The target is the transcriptional regulatory protein ZraR, a bacterial two-component response regulator; the sequence here may cover only one domain. The site combines hydrophobic side chains from helices and a strand with exposed backbone and several charged residues.

Target sequence: MADNVQVLVLDDEPLVGKRLKSVLVKMRCDVEAFDDPMAALARIDEKEFDIVITDVVMGEVDGIQVLERVRGRNPRAKVIIMSAYAMMAMARKAMERGAYDFIAKPFVPEEMRVIVAKAARDLGFDFS

The binder is a nanobody (VHH), starting from: QVQLQESGGGLVQPGGSLRLSCAASGTSISKSSYGWYRQAPGKERELVASISTFDRQIYAESVEGRFTISRDNVKNTLYLQMNSLKPEDTAMYYCRDFNSNSWGQGTQVTVSS

The two are predicted to dock like this:
């Protein structure tokens, strides 16, 4: 019976995931960070996540594939897209497919905190 | 509850301009992400412009350089400035609040000579 938000972070740059995890665990989030998209997809098949934060381009797997897999398992899940400026066409497609929001890289951690807190409140968590 | 209402559509000649408005209530326009979609008869609805919670803008290639999405936090209103309009821009235009998945009822834009 966890009151914590279940969060997955996927970015093939490991430091991005590590930094976001350190920030988000302070917000009553249980965070699993991945730098391997295939490992993340396997985990998504095993466990429902409330919020998924994913880079939009990661080699052979893109953020749209992650979005569809996550929402296929949990239609209420909120997917947040991280995108470099050069990849904004893919971010647009993810938004069209039902992503919750997008954030341009580089971003400051407070920007992600704001979006995650709002997503958690929209899911019914008590994030004052 | 989030409510969105579009306005500003109409008939315009090719090369003309229109500014669409999307008035929001039940939410602050500054605290969410928004998009403008369009749907022409017989076609799928497509996202032509979006603005993130932190004001990053994305455009479909077909409107790049001609359309501008913006918002006015004081008026609680989202805008789509459409310049250099072409007949293929003819469509019903909708605004969407991505966070709440709320849609407006749409406003018709018709570009005809």
């Amino acid at each position: 019976m966890a009151d914590n938000v279940q969060v997955l972070v996927l970015d093939d740059e490991p430091l991005v995931g590590k930094r976001l995890k350190s920030v988000l665990v302070k917000m009553r989030c249980d965070v699993e960070a991945f730098d391997d998209p295939m490992a993340a997809l396997a985990r998504i098949d095993e466990k429902e996540f409330d919020i998924v934060i994913t880079d939009v381009v990661m080699g052979e797997v893109d953020g749209i594939q992650v979005l569809e897999r996550v929402r296929g398992r949990n239609p209420r899940a909120k997917v947040i897209i991280m995108s470099a400026y050069a990849m904004m066409a893919m971010a647009r497609k993810a938004m069209e497919r039902g992503a919750y929001d997008f954030i341009a890289k580089p971003f400051v951690p407070e920007e992600m905190r704001v979006i995650v807190a709002k997503a958690a409140r929209d899911l019914g968590f008590d994030f004052s | 509850q989030v409510q969105l209402q579009e306005s500003g559509g109409g008939l315009v000649q090719p090369g003309g301009s229109l500014r669409l408005s999307c008035a929001a209530s039940g939410t602050s326009i500054s605290k969410s992400s928004y998009g403008w979609y369009r749907q022409a008869p017989g076609k799928e609805r497509e996202l032509v412009a979006s603005i993130s919670t932190f004001d990053r803008q994305i455009y479909a290639e077909s409107v790049e350089g001609r359309f501008t999405i913006s918002r006015d936090n004081v008026k609680n209103t989202l805008y789509l400035q459409m310049n250099s309009l072409k007949p293929e821009d003819t469509a019903m235009y909708y605004c969407r609040d991505f966070n709440s998945n709320s849609w407006g009822q749409g406003t018709q834009v018709t570009v005809s000579s």

Numbering is sequential along each chain and follows no antibody scheme. All structures, and all verdicts on whether binding rises, falls or holds, are computed rather than measured.

At the start, the binder's CDR2 lies against target Phe102 and the neighbouring helices, CDR3 reaches target Met95 and Tyr100, and framework Leu47 meets target Arg92 and Glu96. Each mutant is made from, and compared with, the parent sequence, meaning the best design so far.

## Mutant 1: Q57T, N101E

Neither Gln57 in CDR2 nor Asn101 in CDR3 has a steady contact with the target. In the double mutant, the predicted interaction is strengthened, and it becomes the parent sequence. Thr57 stays free, while Glu101 forms a salt bridge with target Arg71. That charge pair is the likelier cause, although neither edit is tested alone.

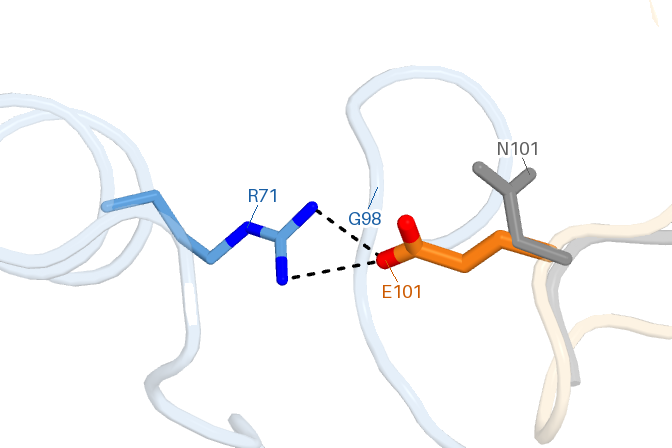
N101E beside target Arg71 and Gly98, with the old side chain gray, the new one orange and target residues blue. Only one of the repeated predictions is pictured each time, with dashes for its possible hydrogen bonds; the discussion ignores those that don't recur across predictions.

## Mutant 2: Y34M

Tyr34 in CDR1 makes no lasting target contact. Modelled binding with Y34M shows about no change from the parent sequence, which is kept. Methionine does not engage the target either, which probably explains the indifference.

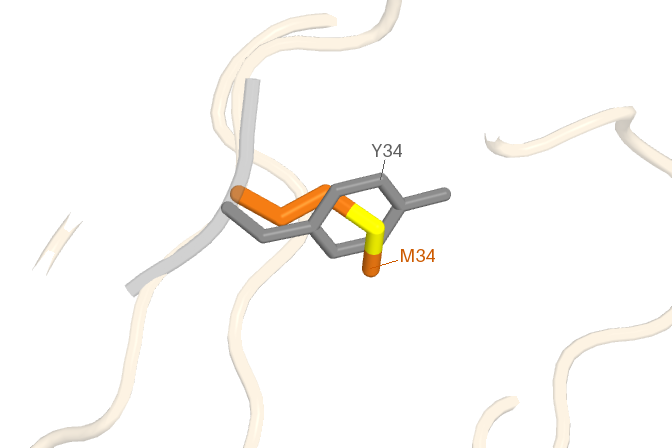
Y34M, with no target residue near enough to draw.

## Mutant 3: K31T, F54Y, R56G, F98W

These edits span all three CDRs. The backbone of binder Lys31 hydrogen-bonds to target Lys118, and Phe54 rests on target Glu111, Val114 and Ile115. Arg56 bonds to target Tyr85 and lies across Met88, Phe102 and Ala104, while binder Phe98 covers target Met95.

This set is a heavy loser for predicted binding and is dropped. The binder can no longer be placed reliably, so the damage cannot be traced to any one edit.

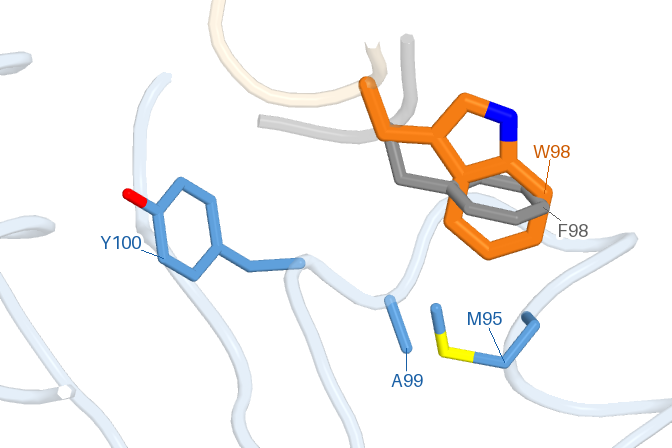
F98W with target Met95, Ala99 and Tyr100.

## Mutant 4: T53L

Thr53 in CDR2 hydrogen-bonds to target Asp101 and Lys118 through its side chain, and to Asp101 through its backbone. T53L is predicted to impair binding severely and is not kept. Only the backbone bond survives. Leucine has no hydroxyl, and in this setting it apparently gains no steady packing to repay the lost bonds.

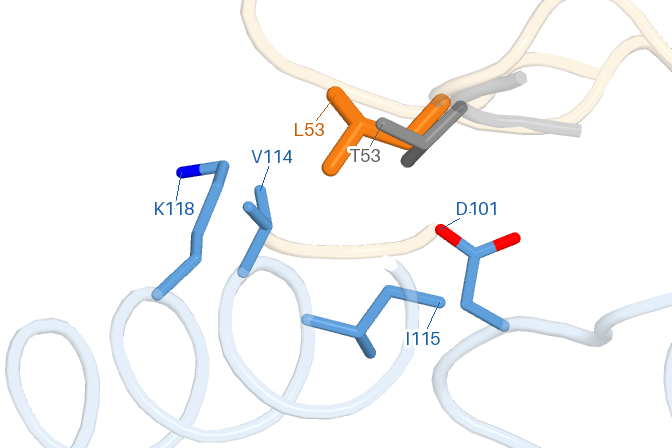
T53L with target Asp101, Val114, Ile115 and Lys118.

## Mutant 5: K31Y, S33Q

In CDR1, the Lys31 backbone bonds to target Lys118, and Ser33 sits against target Asp101 and hydrogen-bonds to it. If both edits are applied, binding is expected to fall sharply, so the parent sequence stands. No dependable binding geometry emerges. Glutamine may be too long for the serine's place, but the tyrosine could also be responsible.

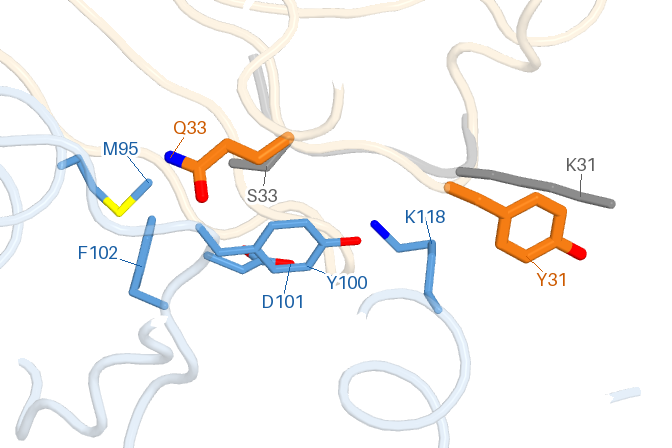
S33Q and K31Y with target Met95, Tyr100, Asp101, Phe102 and Lys118.

## Mutant 6: S32G, S33D, S50T, N99A

Binder Ser32 and Ser50 graze target Lys118 and Phe102, respectively, and binder Ser33 bonds to target Asp101. Asn99 in CDR3 leans on target Tyr100, hydrogen-bonding to its backbone and to Lys118.

Should these edits be adopted, the target is predicted to be held far more weakly, and they are discarded. The modelled complex is too uncertain to show contacts. Repulsion between the new Asp33 and target Asp101 is plausible, as is a cost from removing the asparagine's bonds.

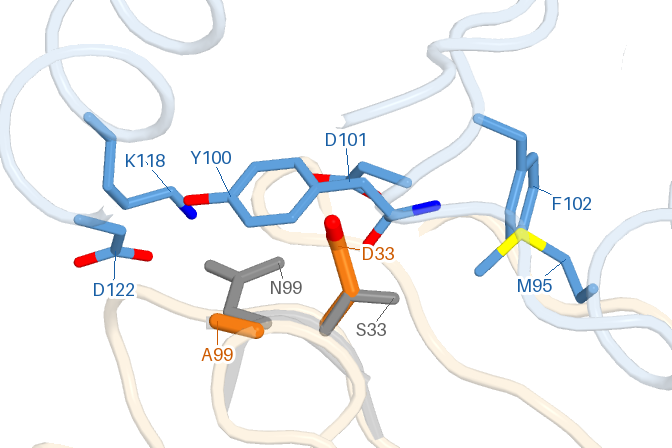
S33D and N99A, laid onto the earlier design's pose, with target Tyr100, Asp101, Phe102 and Lys118.

## Mutant 7: T53N

This edit swaps binder Thr53, bonded to target Asp101 and Lys118, for another polar residue. In the T53N mutant, the computed interaction is greatly weakened, and threonine stays. The binder adopts a different pose, with Asn53 bonding to the backbone of target Arg73. Polarity alone seems insufficient, perhaps because the longer amide cannot reproduce the hydroxyl's geometry.

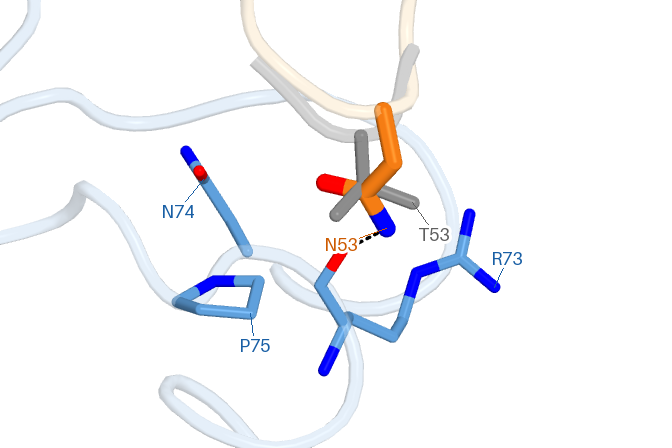
T53N, with the old binder laid onto the new pose, near target Arg73, Asn74 and Pro75.

## Mutant 8: N99S

Binder Asn99 touches target Tyr100 and bonds to its backbone and to Lys118. N99S is a predicted improvement on the parent sequence and replaces it. Ser99 keeps the Tyr100 packing and the Lys118 bond but loses the backbone bond, and binder Ser33 loses its bond to target Asp101. A smaller polar side chain may fit more easily, but the contacts do not explain the gain.

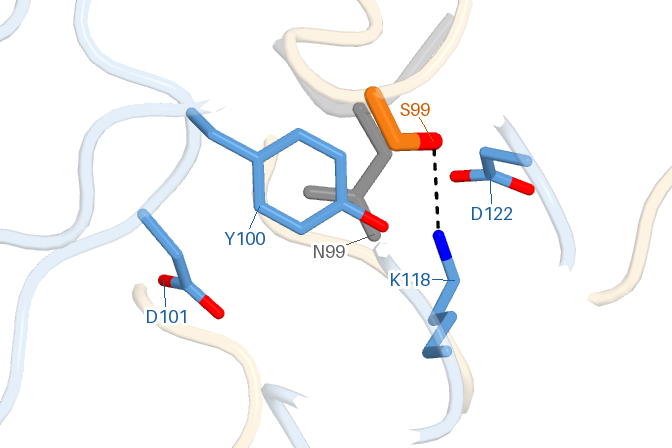
N99S with target Tyr100, Asp101, Lys118 and Asp122.

## Mutant 9: T53L, E101L

Binder Thr53 now bonds only to target Asp101, and binder Glu101 pairs with target Arg71. The combination loses badly in predicted binding and is set aside. Leu53 meets target Ile115 and Lys118 but makes no bond to Asp101, and binder Leu101 finds no steady partner. The new packing probably fails to offset the polar contacts lost at both positions.

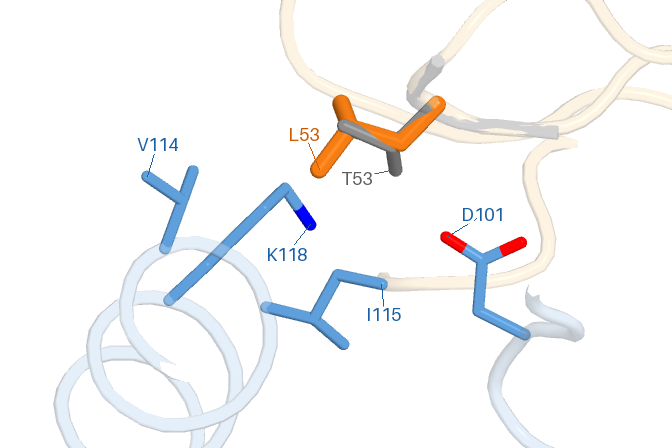
T53L among target Asp101, Val114, Ile115 and Lys118.

## Mutant 10: I29V, T53L, F54I, R56G

Ile29 in CDR1 has no stable target contact. In CDR2, Thr53 bonds to target Asp101, Phe54 rests on target Glu111, Val114 and Ile115, and Arg56 lies along target Met88, Phe102 and Ala104. Together, the edits are predicted to improve binding, and all four enter the parent sequence.

Leu53 retains the backbone bond to target Asp101 and nestles against Val114, Ile115 and Lys118. Binder Ile54 keeps the phenylalanine's partners and adds target Ile103. Gly56 only brushes target Phe102, and binder Val29 stays out of contact. Since T53L alone fares so poorly, its effect appears to depend on context. A smaller residue at 54 or a flexible glycine at 56 may let leucine settle onto the helix, though no single edit can be credited.

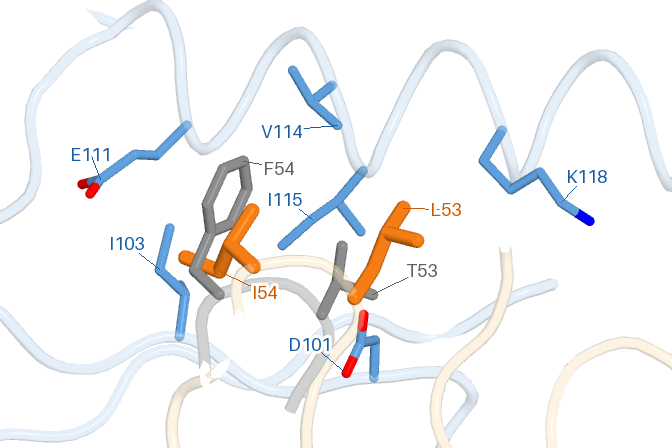
F54I and T53L with target Asp101, Ile103, Glu111, Val114, Ile115 and Lys118.

## Mutant 11: L53F, I54V

Binder Leu53 and Ile54 share the hydrophobic patch around target Val114 and Ile115. With these edits applied, modelled binding goes down, and the parent sequence is retained. Phe53 keeps the leucine's contacts, while Val54 no longer reaches target Val114. Binder Ser52 gains hydrogen bonds to target Asp101 and the Phe102 backbone, but a poorer hydrophobic fit seems to outweigh them.

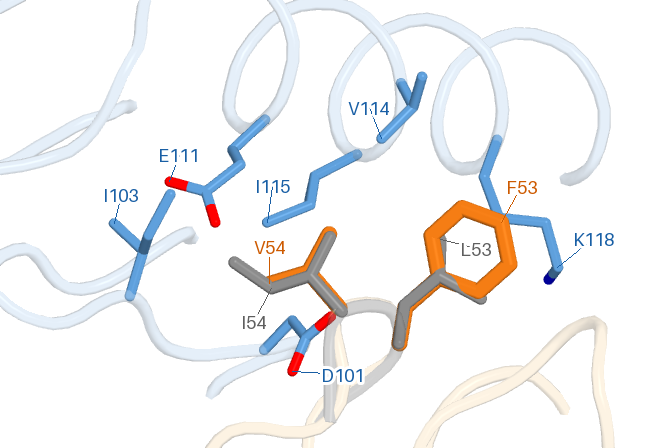
L53F and I54V with target Asp101, Ile103, Glu111, Val114, Ile115 and Lys118.

## Mutant 12: I54F, T57A

Binder Ile54 contacts target Ile103, Glu111, Val114 and Ile115, while binder Thr57 skims target Met88 and Phe102. With both replaced, the target is expected to be held much more weakly, so neither edit is kept.

Phe54 misses target Ile103, and binder Leu53 loses target Val114. Ala57 still skims target Phe102, and binder Ser99 gains a bond to target Tyr100. The ring may crowd Leu53, which would also fit mutants 4 and 9, but T57A could contribute.

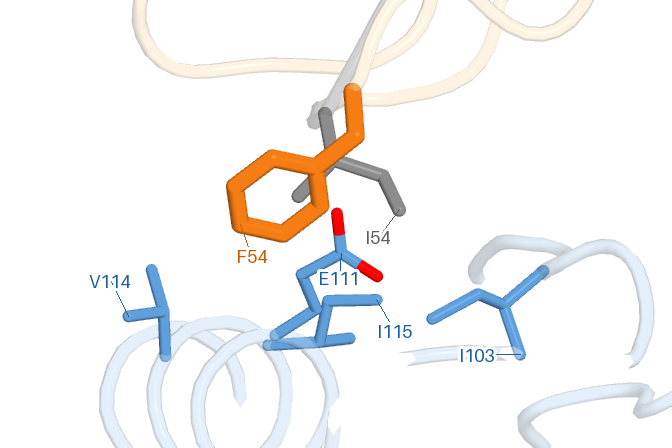
I54F with target Ile103, Glu111, Val114 and Ile115.

## Mutant 13: S50R

Ser50 in CDR2 makes only glancing contact with target Met95 and Phe102. In the S50R mutant, the predicted interaction is much weaker, and serine stays. Arg50 lies on target Phe102 and bonds to the Tyr100 backbone. However, binder Ser33 loses its own bond to that backbone, and binder Leu47 lets go of target Arg92. The long side chain probably wedges existing contacts apart.

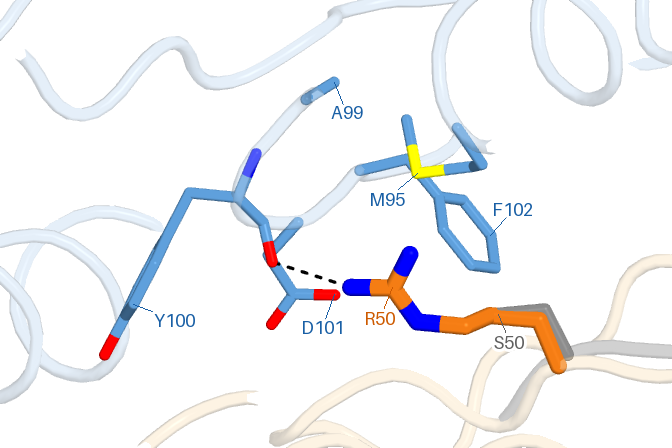
S50R with target Met95, Ala99, Tyr100, Asp101 and Phe102.

## Mutant 14: S33A, S50K, G56A, I58D

Binder Ser33 bonds to the backbone of target Tyr100, and binder Ser50 and Gly56 lightly touch target Phe102. Ile58 in CDR2 sits among target Met88, Ala91, Arg92 and Phe102.

Computed binding shows a large regression from the parent sequence, which stands. No trustworthy arrangement of the complex is found. Placing aspartate on a largely hydrophobic patch is a likely cost, as is a long lysine at 50, but the effects cannot be separated.

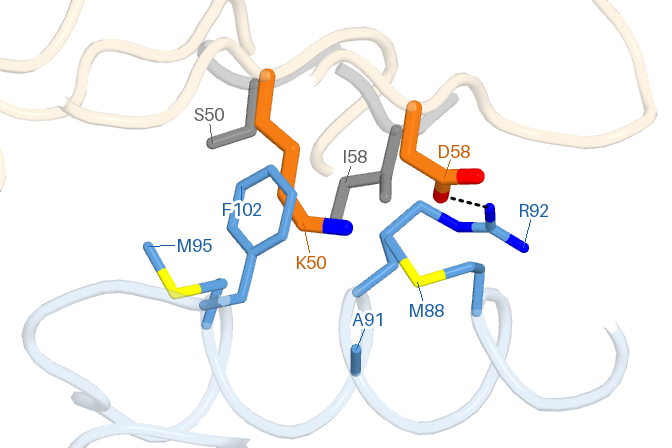
I58D and S50K with target Met88, Ala91, Arg92, Met95 and Phe102.

## Mutant 15: G56N, S99K

Binder Gly56 just reaches target Phe102, and binder Ser99 now hydrogen-bonds to target Lys118 and Asp122. This pair is a predicted loser by a wide margin and is not carried forward.

Asn56 contacts target Phe102 and bonds to the Ala104 backbone. Lys99 forms a salt bridge with target Asp122 but gives up the Lys118 bond. Binder Leu53 trades target Val114 for Tyr100 and Asp101, and binder Leu47 loses target Met95. Repulsion from target Lys118 or the shifted packing may cost more than the new bonds supply.

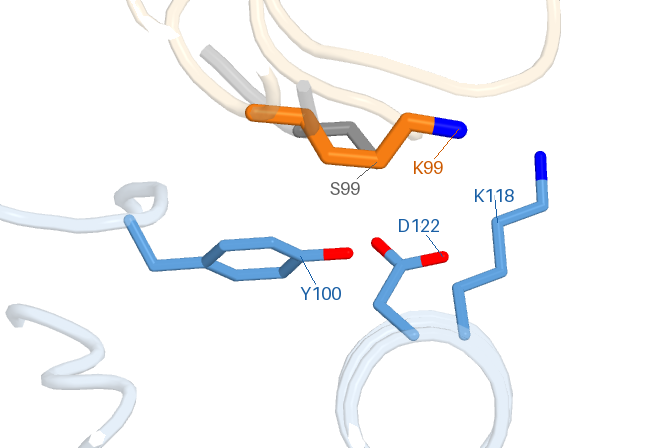
S99K with target Tyr100, Lys118 and Asp122.

## The final design and what the predictions favor

The best design is mutant 10, which carries I29V, T53L, F54I, R56G, Q57T, N99S and N101E. It is predicted to bind far better than the starting design, and its interface is modelled with confidence.

Final sequence: QVQLQESGGGLVQPGGSLRLSCAASGTSVSKSSYGWYRQAPGKERELVASISLIDGTIYAESVEGRFTISRDNVKNTLYLQMNSLKPEDTAMYYCRDFSSESWGQGTQVTVSS

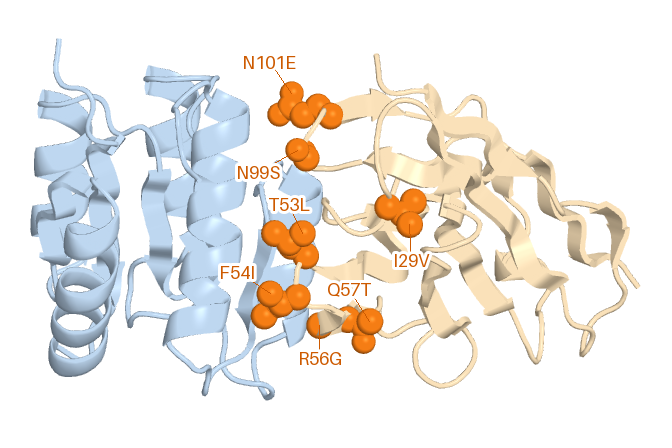
The whole final complex, with the target pale blue, the binder pale orange and side chains that differ from the start as orange spheres.

The predictions favor an aliphatic core in CDR2. Leu53 and Ile54 cover target Val114 and Ile115, with the isoleucine also reaching Ile103, and binder Ile58 covers target Met88, Ala91, Arg92 and Phe102. Leucine at 53 is favored only in company, here with Ile54, Gly56 and Val29; beside Phe54, threonine does much better.

Around that core, the favored binder keeps Leu47 and Ala60 against target Arg92, Ser52 on target Phe102 and Phe98 on target Met95. Small polar side chains suit position 33, which bonds to the backbone of target Tyr100, and position 99, which bonds to target Lys118 and Asp122. An acidic residue at 101 can pair with target Arg71.

The predictions disfavor a long, basic residue at binder position 50 and asparagine at 53. On the less direct evidence of combined edits, they also disfavor phenylalanine at 54 next to Leu53, a larger or acidic residue at 33, aspartate at 58 and lysine at 99. Added hydrogen bonds or salt bridges are not expected to help when they come at the expense of the existing packing.